# Antibody Fv edits against the spore protein Tlp

The target was the small acid-soluble spore protein Tlp from Alkalicoccobacillus, or possibly one domain of it.

Target sequence: MANPDNRTDNAQKIKEIINHTEQKINETEHFIAAHGDEMDDHDKQDITDKNKRRETSINSLRHEIEDES

Starting heavy (HC) and light (LC) variable domains, each numbered sequentially: VH: QVQLVQSGAEVKETGESLNISCKVSGNSLKDDSISWVRQMPGNGLEWMGRIIPENSDTNYRPSFQGHVTISADKSTSTAYLQWRSLKASDTAMYYCARGLLIETKRRILYGPILIWGQGTMVTVSS VL: EIVMTQSPLTLPVTPGAPASISCRSSQSLLDIYGMTFLDWYLQKPGQSPQLLIYLVSARYSGVPDRFSGSGSGTDFTLKISRVEAEDVGVYYCMQNGNLPDFGQGTRLEIK

Modelled complex:
Amino acid sequence: MANPDNRTDNAQKIKEIINHTEQKINETEHFIAAHGDEMDDHDKQDITDKNKRRETSINSLRHEIEDES
Amino acid sequence: QVQLVQSGAEVKETGESLNISCKVSGNSLKDDSISWVRQMPGNGLEWMGRIIPENSDTNYRPSFQGHVTISADKSTSTAYLQWRSLKASDTAMYYCARGLLIETKRRILYGPILIWGQGTMVTVSS
Amino acid sequence: EIVMTQSPLTLPVTPGAPASISCRSSQSLLDIYGMTFLDWYLQKPGQSPQLLIYLVSARYSGVPDRFSGSGSGTDFTLKISRVEAEDVGVYYCMQNGNLPDFGQGTRLEIK
């Protein structure tokens, strides 16, 4: 084990987290689109609010990658 | 894309223990539901149980309760299916699968199974 | 524990012809919040299963529009408007409102 904390490895890990978080946003948006009329408005709002927090996290992680480049 | 990569095929004897794994690429299993599905040779799909790795909440089909253990390790993004003592009838293909999990203030919604692993063939000789 | 019964169990189809697969549950799948968790999966030969339809009628991303799902209560149907060679495999319905239960599968064959 020669370089456990490589800046390239950190950037790749951050990109993977961003991709997974984007996938969660897409999955939940498609679920709401498929069943939104049958869902309680409070549940829809909770999902929307969580996706806003996910977007904020993605933006922060993208800035971290830019700083490390 | 997120991928589920399972451990390799196993050839075991009755009474042996076994732990097979399912690694989810690119995350810590946050906001995921992971299921295990059995397919006995020449037969259909059978849901065995699931885990919410974030809080270790686990649900089993009653016929598997006490025979297998489902667990997860968030630090390695890996889910596990474990037997303490294999039976010949455990010979099957085993799939792990990531399901949509939506948690709201009022309820947990279990959506469809979105992504499947490649399967792990387990052969148990009597 | 909900018994999911598919028919037919084997479905030979001429290429280009329509196909219809039935799935019946032992109790209503309409939950107390008005949602119905009924999915369809395809397992092509030698492959892992893949999602086709969820929530009775919602097509998963990348699934061709020749696949459609319908139904309510205890009776559900998957239709393929024009069967293609790549559609060969075993089709499973699954209820997911409680602990999941699969149907026994329908093997679609080209004749």

All structures and binding effects described here were predicted by computation, and none was measured.

## Step 1: HC L109F

HC L109F left predicted binding about the same. In CDR-H3, L109 had only grazed target F31 and M39, whereas the larger ring lay against both and reached D43. The added contact brought no clear benefit, and leucine was retained.

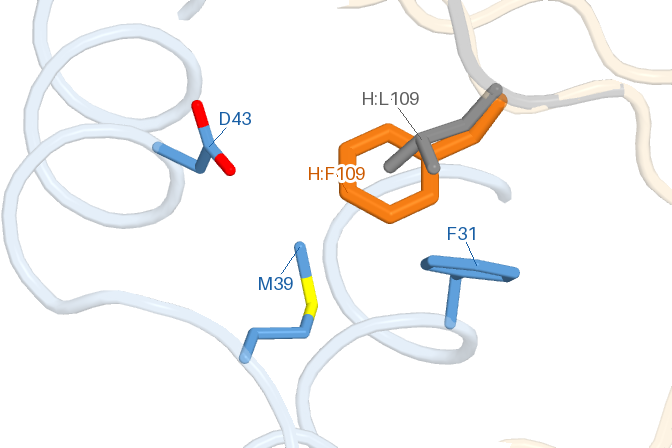
HC L109F with target F31, M39 and D43, showing the old side chain in gray, the new one in orange and target residues in blue. Dashes in these pictures mark polar contacts in a single prediction; the description keeps to bonds found in a majority of the models.

## Step 2: HC R98N + HC L101W

When HC R98N + HC L101W entered CDR-H3, predicted affinity fell sharply. R98 had formed a salt bridge with target E27, although close to the like-charged K24, which L101 skimmed. The variant could not be placed reliably, so charge loss and added bulk remained unseparated explanations. Both edits were dropped.

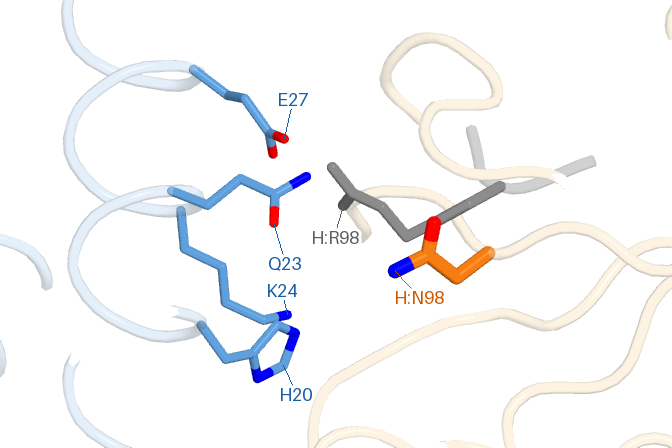
HC R98N with target H20, Q23, K24 and E27.

## Step 3: HC D31Y

With HC D31Y in place, the target was predicted to be engaged less well than by the baseline. This CDR-H1 aspartate had formed salt bridges with target K50 and R54 and a backbone hydrogen bond to K24. The new binding geometry was uncertain, but a neutral ring presumably could not replace the charge pairing. D31 stayed.

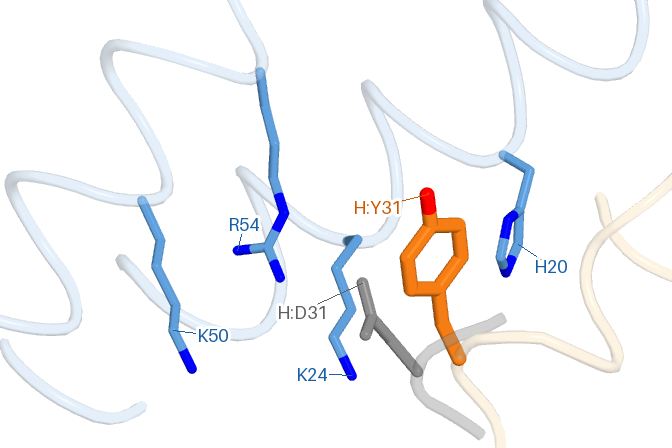
HC D31Y with target H20, K24, K50 and R54.

## Step 4: HC G111W + LC M35Q

The HC G111W + LC M35Q mutant looked like a setback for predicted binding. HC G111 had lain at the edge of target F31, while LC M35, in CDR-L1, rested against F31, H35 and M39. No dependable model of the complex emerged. Crowding by tryptophan or the polarity of glutamine could have been responsible, and neither was kept.

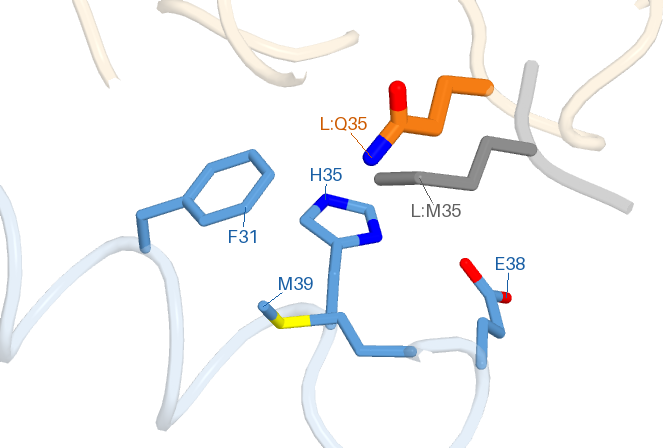
LC M35Q with target F31, H35, E38 and M39.

## Step 5: HC D32N + LC L55M

For HC D32N + LC L55M, computed binding worsened. HC D32 had made marginal contact with target H20 and K24, and LC L55, in CDR-L2, had leaned on F31 and H35. The pair removed a negative charge near a lysine and introduced a more flexible side chain, but the uncertain model could not implicate either. Both were discarded.

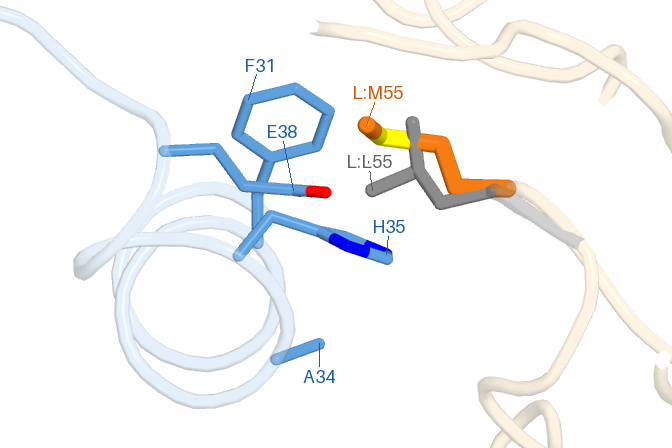
LC L55M with target F31, A34, H35 and E38.

## Step 6: HC N27T

On introducing HC N27T into CDR-H1, predicted affinity held roughly steady. Asparagine had touched and hydrogen-bonded to target H20; threonine met K13 instead. The salt bridge from HC K105 to target D46 also disappeared. Neither lost interaction appeared essential by itself, and the baseline was unchanged.

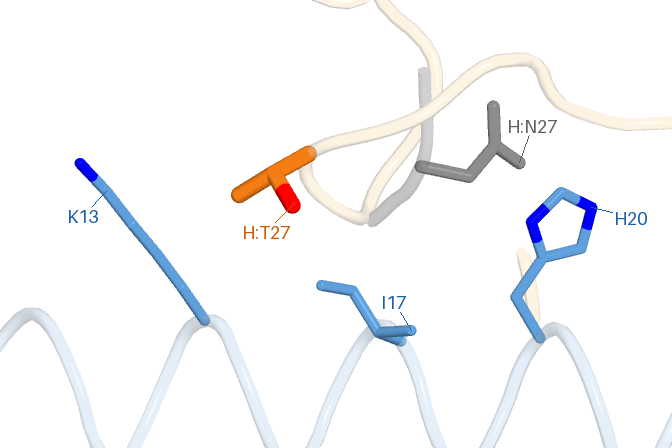
HC N27T with target K13, I17 and H20.

## Step 7: HC G26S

With HC G26S, modelled engagement of the target was better than the baseline's. The CDR-H1 glycine had scarcely reached target E16 and I17, whereas serine settled against H20. HC S28 also gained contact with H20, HC L100 met E27, and LC Y54 hydrogen-bonded to the H30 backbone. Replacing a flexible glycine may have steadied the loop beside H20. This design became the baseline.

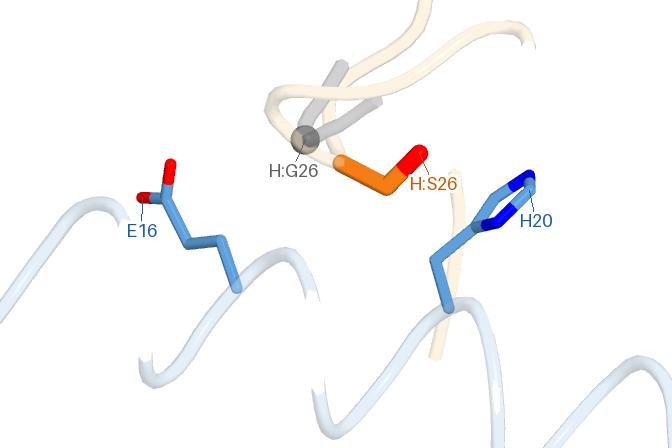
HC G26S with target E16 and H20.

## Step 8: HC S26Y

The HC S26Y mutant looked about level with the baseline in predicted binding. Where serine had contacted target H20, tyrosine spanned E16, N19 and H20 and hydrogen-bonded to Q23. However, the bond from LC Y54 to the target H30 backbone was lost. The position evidently accommodated bulk without net gain, and serine remained.

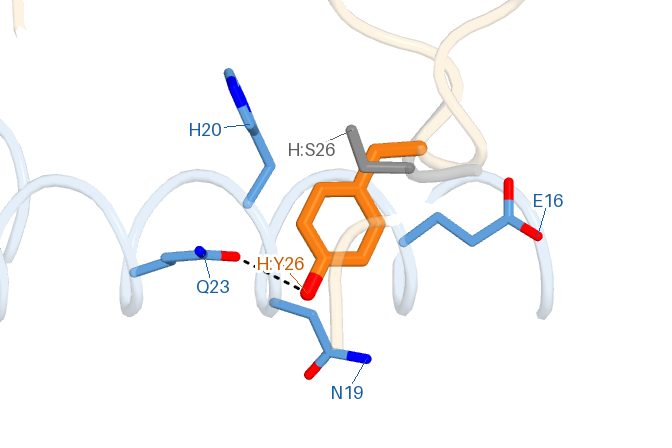
HC S26Y with target E16, N19, H20 and Q23.

## Step 9: HC L114Y + HC I115M

For HC L114Y + HC I115M, predicted binding deteriorated greatly. At the end of CDR-H3, L114 had rested on target E27 and I115 had brushed Q23. The variant had no trustworthy placement. Altered packing at the loop base may have disturbed its shape, although neither edit was tested alone. Both were rejected.

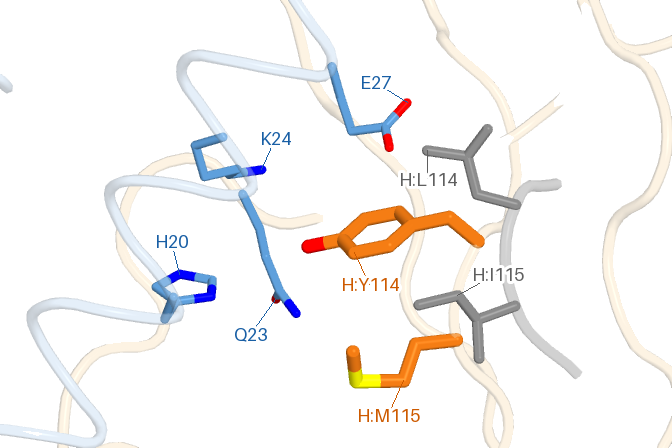
HC L114Y + HC I115M with target H20, Q23, K24 and E27.

## Step 10: LC Y54L

When LC Y54L was introduced, computed affinity changed little. The framework tyrosine had contacted target F31 and A34 and hydrogen-bonded to the H30 backbone. Leucine kept only the A34 contact, while LC A58 gained one with the same residue. The ring and hydroxyl thus seemed dispensable, but the edit offered no advantage and was not adopted.

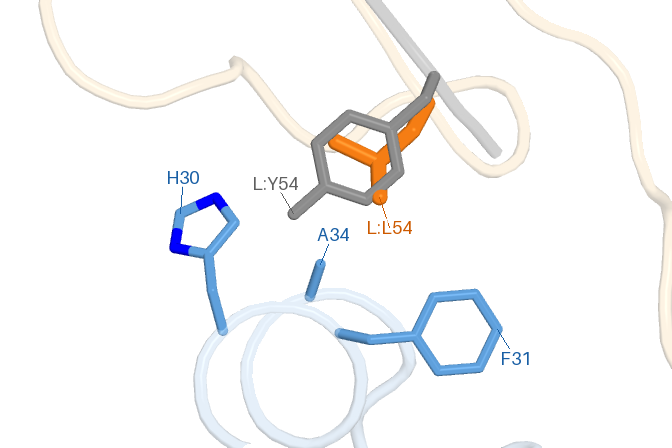
LC Y54L with target H30, F31 and A34.

## Step 11: LC L55T

With LC L55T in place, the target was predicted to be bound better than by the baseline. Leucine had lain against target F31 and H35; the smaller threonine contacted A34 and H35 and hydrogen-bonded to H35. A compact, hydroxyl-bearing side chain plausibly suited this histidine better.

Elsewhere, LC M35 and Y54 left target F31, and Y54 lost its bond to H30. HC P112 gained contact with F31, LC M35 with E38, and HC D31 with K24, so a broader resettling may have contributed. The edit joined HC G26S in the baseline.

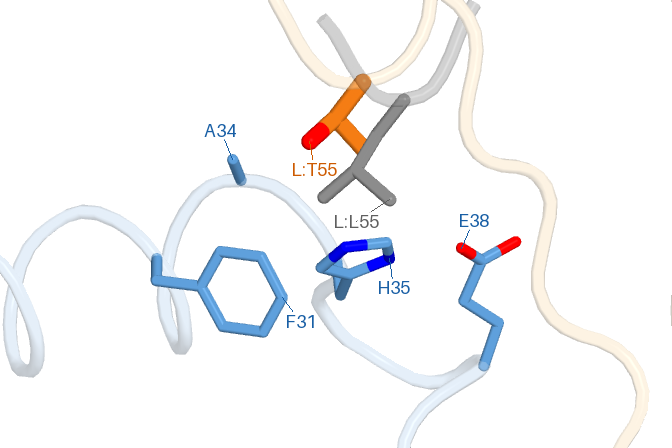
LC L55T with target F31, A34, H35 and E38.

## Step 12: LC A58S

The LC A58S mutant looked like a loss in predicted affinity. The CDR-L2 alanine had sat against target A34, which serine only grazed, and a backbone hydrogen bond from LC T36 to target E38 was lost. A hydroxyl may have been poorly matched to the methyl group of A34. Alanine was kept.

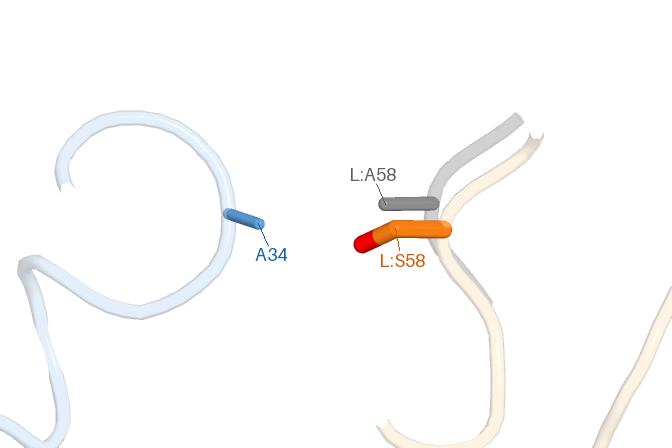
LC A58S with target A34.

## Step 13: HC R98Y + HC L100I

For HC R98Y + HC L100I, modelled binding improved. Position 98 gave up its salt bridge with target E27, shed its positive charge near K24, and hydrogen-bonded to H20. Position 100 shifted from E27 and F31 to K24 and E27. HC S26 gained a hydrogen bond to H20, and HC K30 replaced HC D31 in bonding to K24 through the backbone. Contacts from HC V2 to target Q23 and LC A58 to A34 were lost.

Relief of charge repulsion and closer engagement of H20 were plausible causes, but neither edit was isolated. Because this pair also removed arginine, charge loss alone was unlikely to explain step 2. Both edits entered the baseline.

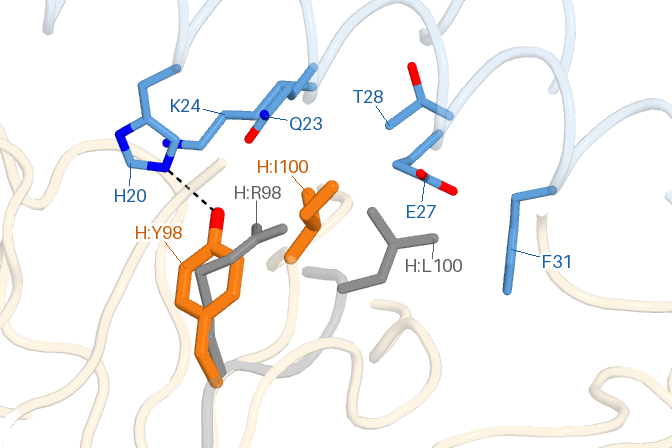
HC R98Y + HC L100I with target H20, Q23, K24, E27, T28 and F31.

## Step 14: HC L109I + LC M35K

When HC L109I + LC M35K were introduced, predicted affinity dropped steeply. HC L109 had contacted target F31, and LC M35 had lain along H35, E38 and M39. The new complex was too uncertain to interpret. Lysine might have paired with E38, but it also placed a charge beside nonpolar M39, while isoleucine changed the branching near F31. Neither was retained.

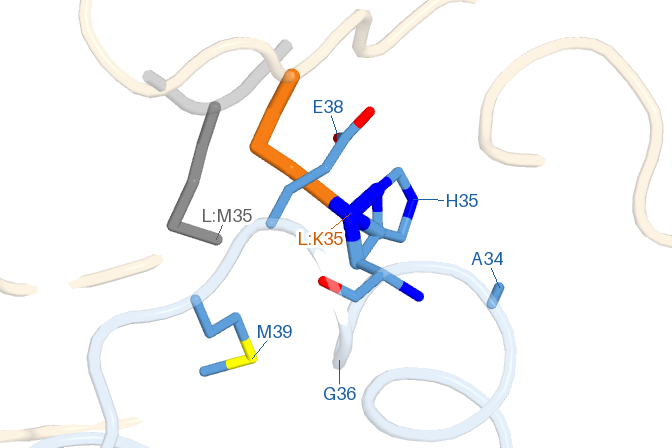
LC M35K with target A34, H35, G36, E38 and M39.

## Step 15: HC L109F

With HC L109F on this later baseline, predicted engagement was essentially unchanged. Leucine had contacted target F31; phenylalanine kept that contact and added D43. As in step 1, the larger hydrophobic side chain was tolerated without evident benefit, and leucine stayed.

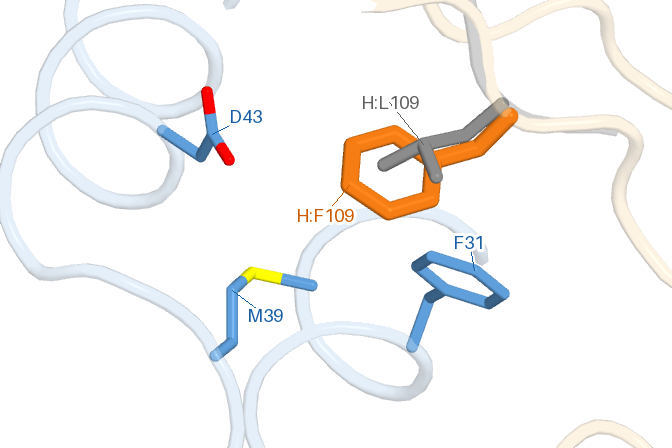
HC L109F with target F31, M39 and D43.

## Final design

The best design carried HC G26S + HC R98Y + HC L100I + LC L55T. It was predicted to bind far better than the starting antibody, with moderate confidence in the modelled interface.

Final sequences: VH: QVQLVQSGAEVKETGESLNISCKVSSNSLKDDSISWVRQMPGNGLEWMGRIIPENSDTNYRPSFQGHVTISADKSTSTAYLQWRSLKASDTAMYYCAYGILIETKRRILYGPILIWGQGTMVTVSS VL: EIVMTQSPLTLPVTPGAPASISCRSSQSLLDIYGMTFLDWYLQKPGQSPQLLIYTVSARYSGVPDRFSGSGSGTDFTLKISRVEAEDVGVYYCMQNGNLPDFGQGTRLEIK

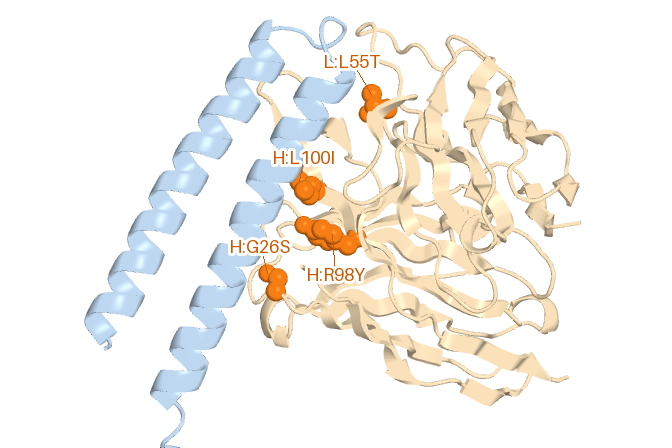
The final complex, with the target in pale blue, the binder in pale orange and side chains that differ from the start as orange spheres.

## What the predictions favored

The modelled interface centered on nonpolar contact with target F31, supplied by HC I102, L109 and P112 and LC F37. HC I102 also covered T28 and I47, while HC I100 and L114 lay against E27. Around target H20, the favored design offered neutral hydrogen-bonding side chains at HC 26 and 98. Beside target A34 and H35, the predictions favored a small polar threonine at LC 55 and alanine over serine at LC 58, although the T55 hydrogen bond and A58 contact were absent from the final model.

Complementary charges completed the site. HC D31 paired with target K50 and R54, HC D32 with K24, HC K105 with D46, and HC R106 with D43, which also hydrogen-bonded to HC T104. Of these, only D31 was edited alone, and the prediction favored keeping its acidic side chain.

The predictions argued against tyrosine at HC 31 and, less directly, a positive charge near target K24. Polar or charged replacements for LC M35 and large aromatics at HC 101, 111 or 114 also warranted caution, although each was tested only in a pair. Extra bulk at HC 26 or 109 added contacts without improving predicted binding.